The target is the bacterial transcription antitermination protein RfaH.

Target sequence: MSAWYLLHCKARQEARAKENVENQGYATCLPRIHIKKTVRGRRTVVHEPLFPNYLFIELNPETANFNALRSTRGVNGFVRFGGVPRPVPNQVIDEFKQFEIDHEHEIESQFKVGSRVEVNEGPFAGLQAVYQMPKGEERCLVLLDMLGKQQRIEIEERALKAL

Starting binder sequence: PTVIEELRENIADRVRVYLPALKKAGYKVSTSDEAVEEIVDYVFDMNADAVAELDPDSLEDILVLDYQLNVTLAERFIEILQEGADQ

Folding the sequences together gives this model.
């Protein structure tokens, strides 16, 4: 009977561990979170493990090759609860999977589509625009009305101010 | 906001994911702002020396501390899982 267990991963090697244990035939869960951070005056979206140093693995404890899993590149070993590896409740795993589904486009929602914004930087500074959509982590498309014609301009999100 | 205020907000954001998931799974935890702040305070207290030594103008120092805080939070989550398993 399969259940979810926790692996302790080497620092910053969660994705490597995930790939390597999946190559051995095990299902995994490595939930991630999108966080907007300000780094040197620039807002940057990072996509990082929700639980650094840990990886969830689904296995049957009667058939799993524990020695192979412990020796996997990126893996330090199993998390032990009272000295032994113990299952994590399925409901916990299901909630983290649902979180990822619910927030997979969160970086695209800093400004509402159709909202008015003002450009604070660059050649269009001082102009008002309509927010159209994000374009990756730091940039977006806005709609400017220039000389009676609408123009779609790609600009840094940090250059915008909500009205 | 200051560097420390931003780091605290990032930890709080993760706690707001952790606590509802645990509550839905049957753990006896609160999801209130007070419960979130309590865990944020715990994480920062466990790293008080590193927080005090932070050079807020050093990107490397900020990234190292950010990682340490997030690992401390992950370990706190594991502790909560272990406490529930013993009940």
């Amino acid at each position: 009977m399969s259940a979810w267990y926790l692996l302790h991963c080497k620092a910053r090697q969660e994705a490597r561990a995930k790939e390597n244990v999946e190559n051995q035939g095990y299902a995994t869960c490595l939930p991630r979170i999108h966080i907007k951070k300000t780094v040197r005056g620039r807002r940057t979206v990072v996509h990082e493990p929700l639980f650094p140093n840990y990886l969830f693995i689904e296995l049957n404890p009667e058939t799993a090759n524990f020695n192979a899993l412990r020796s996997t590149r990126g893996v330090n070993g199993f998390v032990r609860f009272g000295g032994v590896p113990r299952p994590v409740p399925n409901q916990v795993i299901d909630e983290f999977k649902q979180f990822e589904i619910d927030h997979e486009h969160e970086i695209e929602s800093q400004f509402k589509v159709g909202s008015r914004v003002e450009v604070n930087e660059g050649p269009f500074a001082g102009l008002q625009a309509v927010y159209q959509m994000p374009k990756g982590e730091e940039r977006c498309l806005v709609l400017l009305d220039m000389l009676g014609k609408q123009q779609r301009i790609e600009i840094e999100e940090r250059a915008l101010k909500a009205l | 906001p200051t560097v420390i205020e931003e780091l605290r907000e990032n930890i709080a954001d993760r706690v707001r994911v952790y606590l509802p998931a645990l509550k839905k799974a049957g753990y006896k935890v609160s999801t209130s702002d007070e419960a979130v702040e309590e865990i944020v305070d715990y994480v920062f207290d466990m790293n008080a020396d590193a927080v005090a030594e932070l050079d807020p103008d050093s990107l490397e120092d900020i990234l190292v501390l950010d990682y340490q805080l997030n690992v401390t939070l992950a370990e706190r989550f594991i502790e909560i899982l272990q406490e529930g398993a013993d009940q």

All structures and outcomes here are computed rather than measured, with each predicted complex judged at its interface.

What happens with leucine in place of Val17, in the binder's first helix?

Result: The design is predicted to bind about as well as the start. Either side chain rests against the target's Ile33 and Phe99, so the extra carbon seems to add little, and binder Tyr67 loses contact with target Pro52. The start remains the working design.

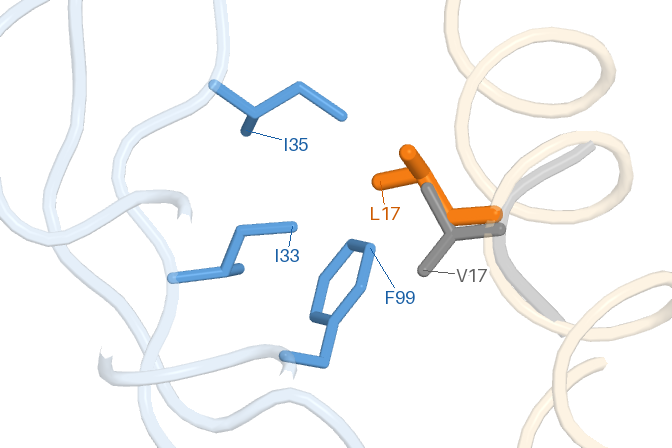
Leucine (orange) in place of Val17 (gray), with the old binder overlaid on the new pose and target Ile33, Ile35 and Phe99 in blue. Throughout, dashed lines are the polar contacts of just the one model drawn; the description keeps to bonds found in a majority of the models.

What about lysine in place of Tyr67, valine in place of Ile78 and arginine in place of Leu81, all in the binder's third helix?

Result: The calculation strongly disfavors the combination and cannot place the binder reliably. Previously, Tyr67 lay against target Ala11, Arg12 and Pro52 and hydrogen bonded to Asn53 and the Arg12 backbone. Ile78 met target Leu6 and Tyr54, and Leu81 met target Val92. Putting charges into these packed positions may be costly, but no single replacement can be blamed.

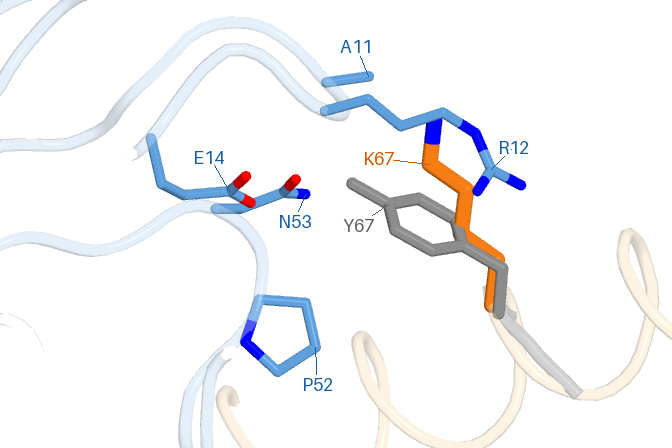
Lysine in place of Tyr67, overlaid on the earlier pose near target Ala11, Arg12, Pro52 and Asn53.

How does the binder fare with tyrosine in place of Ile78?

Result: It is predicted to bind worse. Tyrosine keeps the contact with target Leu6, trades Tyr54 for Val79 and hydrogen bonds to the target's Arg86 backbone, while binder Asp86 loses its salt bridge to that arginine. The new bond apparently does not repay the lost contacts.

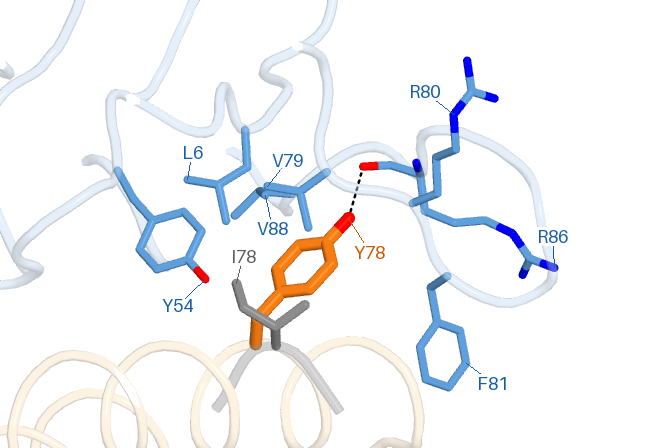
Tyrosine in place of Ile78, with target Leu6, Tyr54, Val79 and Arg86.

What does asparagine in place of Arg14 do in the binder's first helix?

Result: It is predicted to destabilize the complex. Arginine forms a salt bridge with target Glu48 and hydrogen bonds to the backbone of Pro49 and Leu50. Asparagine merely touches Leu50, and binder Tyr18 loses its hold on that same target residue. Both reach and positive charge probably matter here.

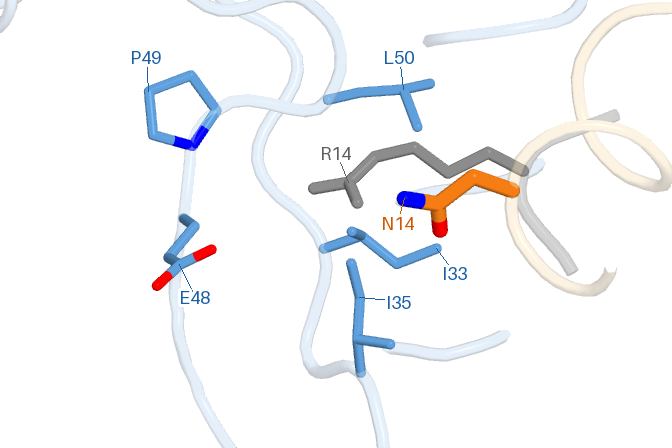
Asparagine in place of Arg14, beside target Glu48, Pro49 and Leu50.

What follows from glutamate in place of Asp66, in the binder's third helix?

Result: Predicted binding is essentially unchanged. Glutamate preserves the salt bridge to target Lys37, adds packing against it and no longer sits close to the like charge of target Glu48. These apparent gains bring no clear benefit, so Asp66 stays.

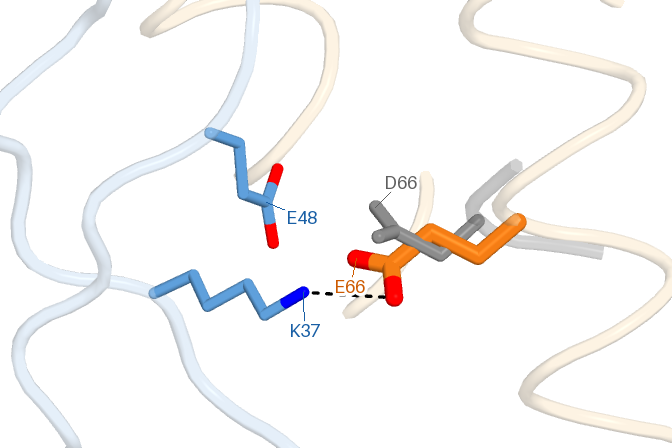
Glutamate in place of Asp66, with target Lys37 and Glu48.

How does asparagine in place of Val71 affect the same binder helix?

Result: The calculation disfavors it. Valine's packing against target Pro52 and Asn53 gives way to hydrogen bonds with the same residues, and binder Leu59 loses target Arg40. A polar group must shed water to enter an interface, and these bonds may not cover that cost.

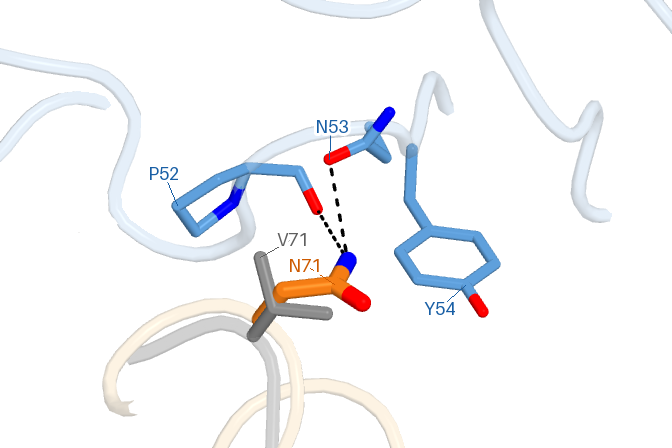
Asparagine in place of Val71, near target Pro52, Asn53 and Tyr54.

What if the binder has glutamine in place of Val71, tryptophan in place of Ile78 and tyrosine in place of Leu81?

Result: This design is predicted to bind worse. Glutamine hydrogen bonds to target Asn53 but leaves Pro52, tryptophan spreads across target Leu6, Phe51, Tyr54, Phe56 and Phe81, and tyrosine meets target Pro89 instead of Val92. Touching more residues need not mean a better fit, though the three effects cannot be separated.

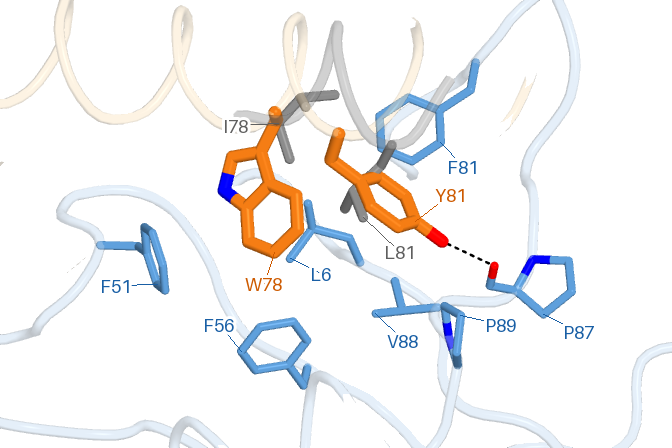
Tryptophan in place of Ile78 and tyrosine in place of Leu81, among target Leu6, Phe51, Phe56, Phe81 and Pro89.

What comes of valine in place of Ala85, at the end of the binder's third helix?

Result: The calculation has no clear preference. Neither side chain touches the target consistently, which may explain why, although binder Asp86 loses its salt bridge to target Arg86. The working design is still the start.

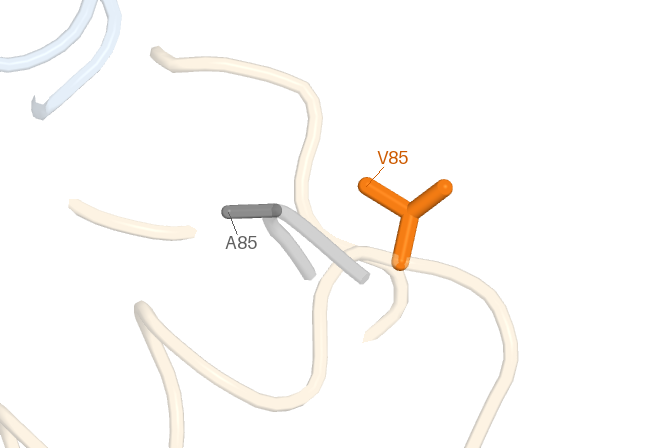
Valine in place of Ala85, with the old binder overlaid on the new pose and no target residue near enough to draw.

How does the binder respond to isoleucine in place of Leu81?

Result: It is predicted to bind better. Both isomers contact target Val92, so the contacts alone do not explain the gain. Branching nearer the backbone may suit the shape of this nonpolar surface. Ile81 enters the working design.

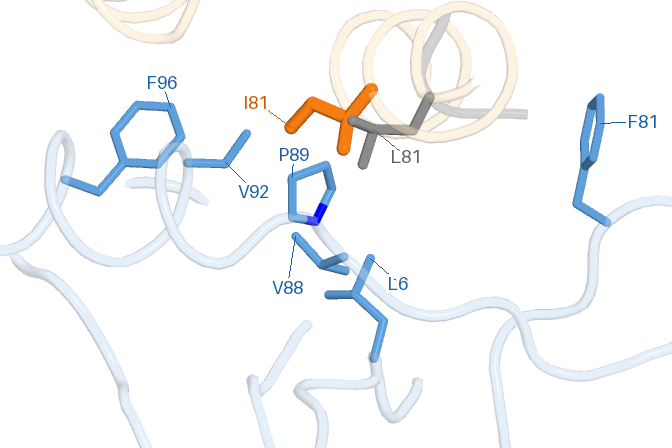
Isoleucine in place of Leu81, near target Val88, Pro89, Val92 and Phe96.

What about phenylalanine in place of Tyr18, in the binder's first helix?

Result: Predicted binding stays level with the working design. Removing the hydroxyl removes a hydrogen bond to the target's Leu50 backbone, and the ring now lies against target Phe51 and Phe96. The binder also shifts, its Glu6 leaving target Arg40 and Gly41 and gaining contacts with Lys37 and the Thr38 backbone. Gains and losses may cancel, and Tyr18 stays.

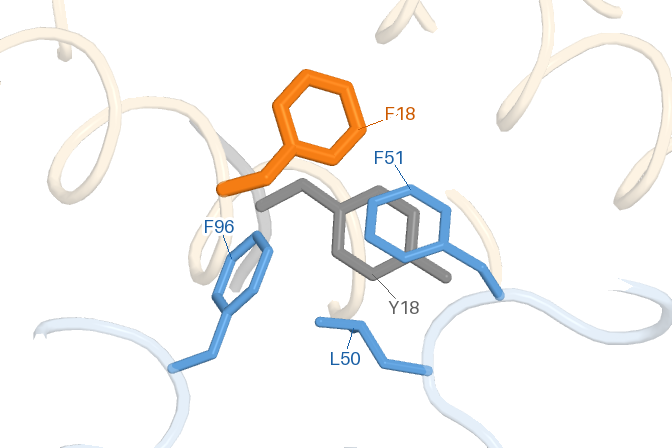
Phenylalanine in place of Tyr18, with target Leu50, Phe51 and Phe96.

What is the effect of valine in place of the binder's Ile81?

Result: The replacement is predicted to destabilize the complex. Valine still reaches target Val92, but binder Glu83 loses contact with target Phe81. Valine branches like isoleucine and is one carbon smaller, which suggests that size matters here as well as shape.

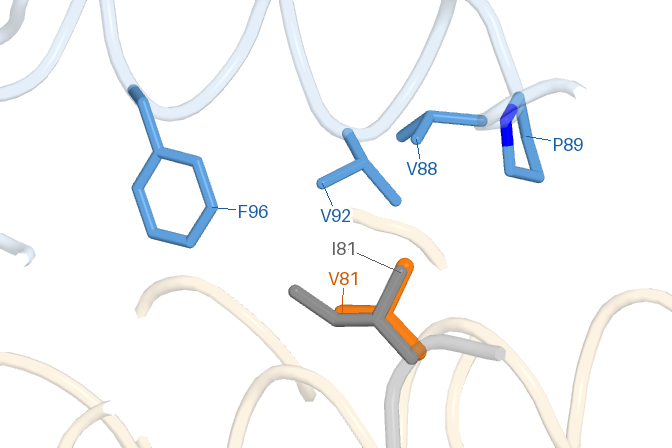
Valine in place of Ile81, near target Val88, Pro89, Val92 and Phe96.

How do leucine in place of Asp66, methionine in place of Ile81 and histidine in place of Gln82 act together in the binder?

Result: The design is predicted to bind far worse, and no dependable bound arrangement emerges. In the working design, Asp66 pairs with target Lys37, Ile81 meets target Val92, and Gln82 touches target Phe81 and makes a backbone hydrogen bond with target Arg86. Leucine cannot form the salt bridge, but its share of the loss is unknown.

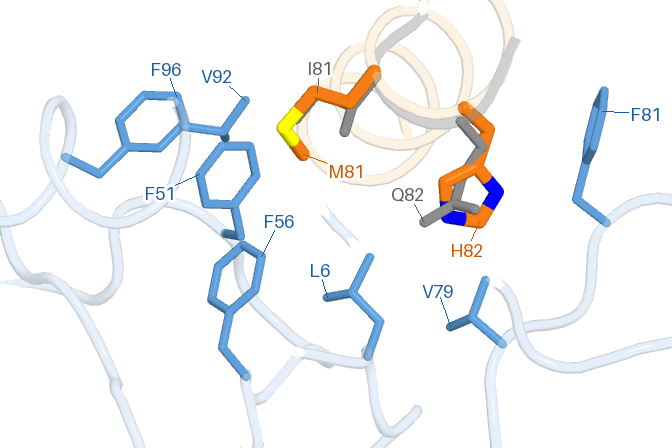
Histidine in place of Gln82 and methionine in place of Ile81, overlaid on the earlier pose near target Leu6, Phe81, Val92 and Phe96.

What does tryptophan in place of the binder's Ile78 do on its own?

Result: It is strongly disfavored by the calculation. Isoleucine sits against target Leu6, Phe51 and Tyr54, whereas tryptophan keeps only Leu6 and reaches Val88. Binder Phe77 gains target Phe51 and Phe96, but binder Ala74 loses target Pro52. The large ring seems to disturb how the helix seats.

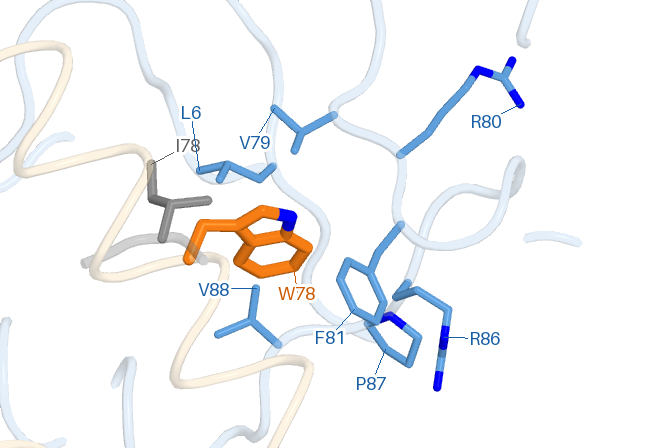
Tryptophan in place of Ile78, with target Leu6, Phe81 and Val88.

What happens with aspartate in place of Asn70, in the binder's third helix?

Result: This is predicted to destabilize the complex greatly, leaving the binder's placement uncertain. Asparagine only grazes target Lys37, Glu48 and Pro52. Aspartate is almost the same size, so a likely cause is its negative charge near target Glu48 and binder Asp66.

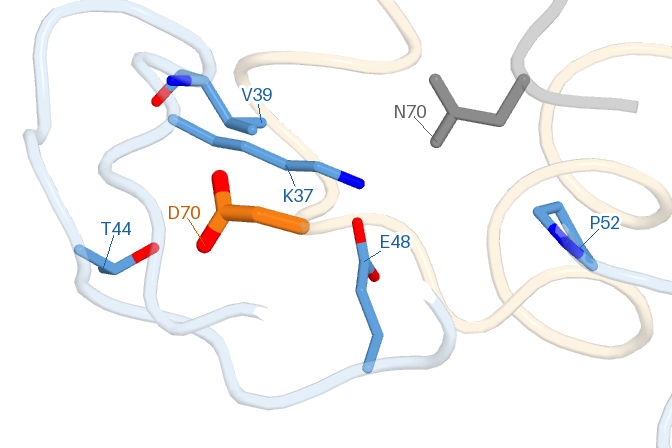
Aspartate in place of Asn70, overlaid on the earlier pose near target Lys37, Glu48 and Pro52.

What if the binder carries isoleucine in place of both Tyr67 and Val71, with aspartate in place of Glu83?

Result: Predicted binding is far worse. Ile67 retains none of tyrosine's packing or hydrogen bonds around target Arg12 and Asn53. Ile71 touches target Asn53 but not Pro52, and Asp83 only brushes target Phe81, where glutamate had rested. Losing the tyrosine is a plausible contributor, though this design does not isolate it.

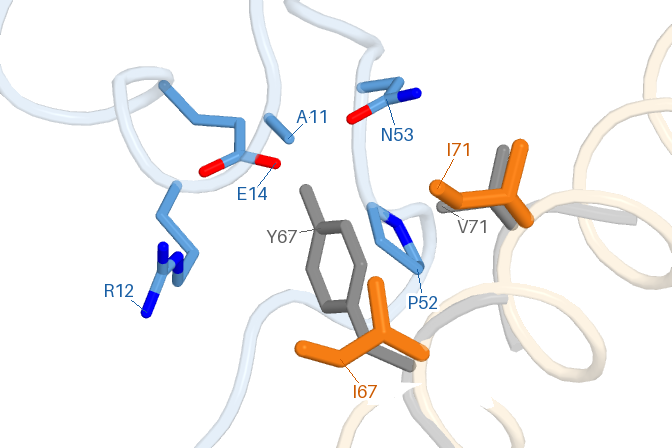
Isoleucine in place of both Tyr67 and Val71, with target Ala11, Arg12, Pro52 and Asn53.

How does the binder fare with methionine in place of Gln82?

Result: The replacement is predicted to stabilize the complex. The backbone hydrogen bond with target Arg86 goes, but methionine lies along target Phe81, Arg86 and Val88. Binder Ile78 also gains target Phe81 as binder Glu83 loses it. A flexible nonpolar chain probably suits this patch better than an amide, and Met82 joins the working design.

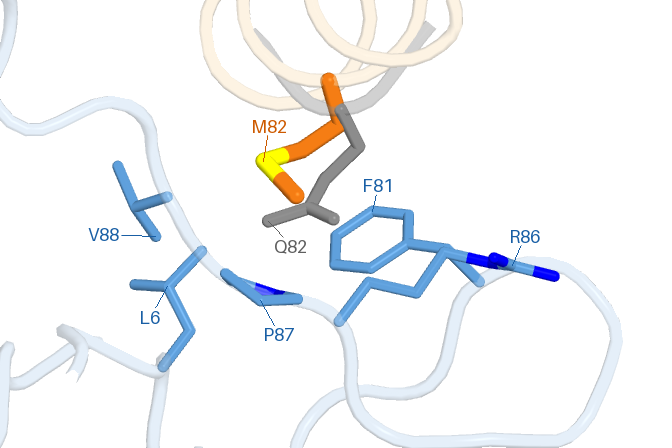
Methionine in place of Gln82, beside target Phe81, Arg86 and Val88.

What about arginine in place of both Glu75 and Ile78, with tyrosine in place of Met82, along the binder's third helix?

Result: The calculation disfavors this set. Arg75 keeps little of glutamate's contact with target Tyr54. Arg78 hydrogen bonds to that tyrosine but leaves target Phe51 and Phe81, while Tyr82 adds target Val79 and a bond to the Arg86 backbone. Binder Ile81 loses target Val92. Charge in a nonpolar patch may outweigh the new bonds, but the cause is not isolated.

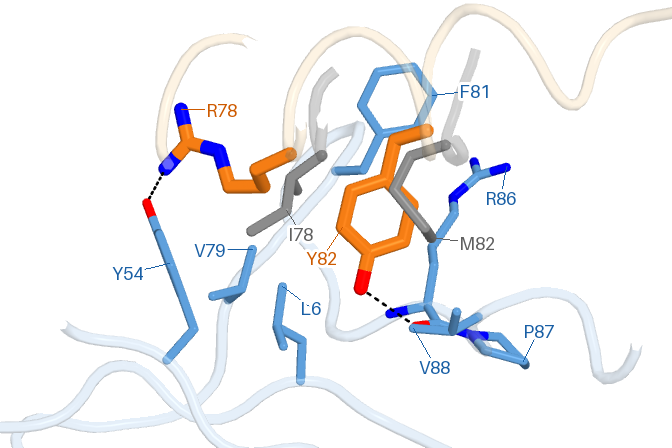
Tyrosine in place of Met82 and arginine in place of Ile78, with target Leu6, Tyr54, Val79, Phe81 and Arg86.

What follows from isoleucine in place of Ala21, glutamate in place of Val64 and leucine in place of Ile78 in the binder?

Result: The design is predicted to bind better. In the first helix, Ile21 extends alanine's contact with target Phe96 to Glu95 and Phe99. In the third, Glu64 forms a salt bridge with target Arg12 where valine had no lasting contact, and Leu78 keeps target Leu6, Phe51 and Tyr54 while exchanging Phe81 for Phe56. Any of these could contribute, and all three pass into the working design.

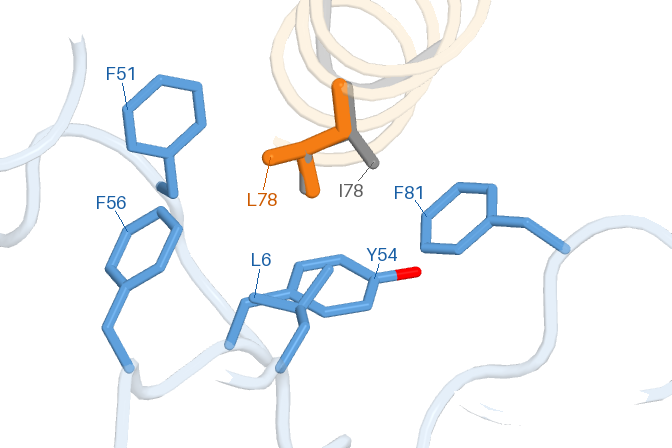
Leucine in place of Ile78, among target Leu6, Phe51, Tyr54, Phe56 and Phe81.

The best design overall carries Ile21, Glu64, Leu78, Ile81 and Met82, and is predicted to bind far better than the start, with a confidently modelled interface.

Its sequence: PTVIEELRENIADRVRVYLPILKKAGYKVSTSDEAVEEIVDYVFDMNADAVAELDPDSLEDILELDYQLNVTLAERFLEIIMEGADQ

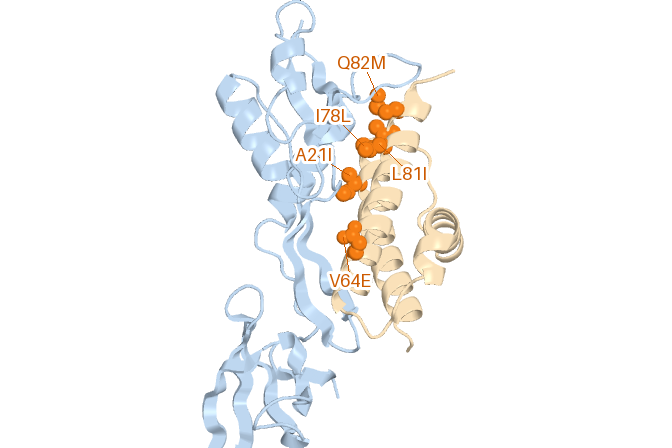
The whole final complex, with the target pale blue, the binder pale orange and side chains that differ from the start as orange spheres.

Against RfaH, the predictions favor nonpolar side chains of moderate size along the binder's third helix: leucine or isoleucine at 78 for target Leu6, Phe51 and Tyr54, isoleucine at 81 for target Val92, methionine at 82 for target Phe81 and Val88, and valine at 71 for target Pro52. They also favor keeping binder Arg14, which engages target Glu48 and the neighboring backbone. Binder Tyr67, Ile21 and Glu64 appear useful, though the evidence comes only from combined replacements, and either acidic residue serves at 66, opposite target Lys37.

The predictions disfavor large aromatic rings at binder position 78, shortening Ile81 to valine, asparagine at 14 or 71, and a negative charge at 70. Across these designs, they tend to reward a close nonpolar fit over extra hydrogen bonds gained at its expense.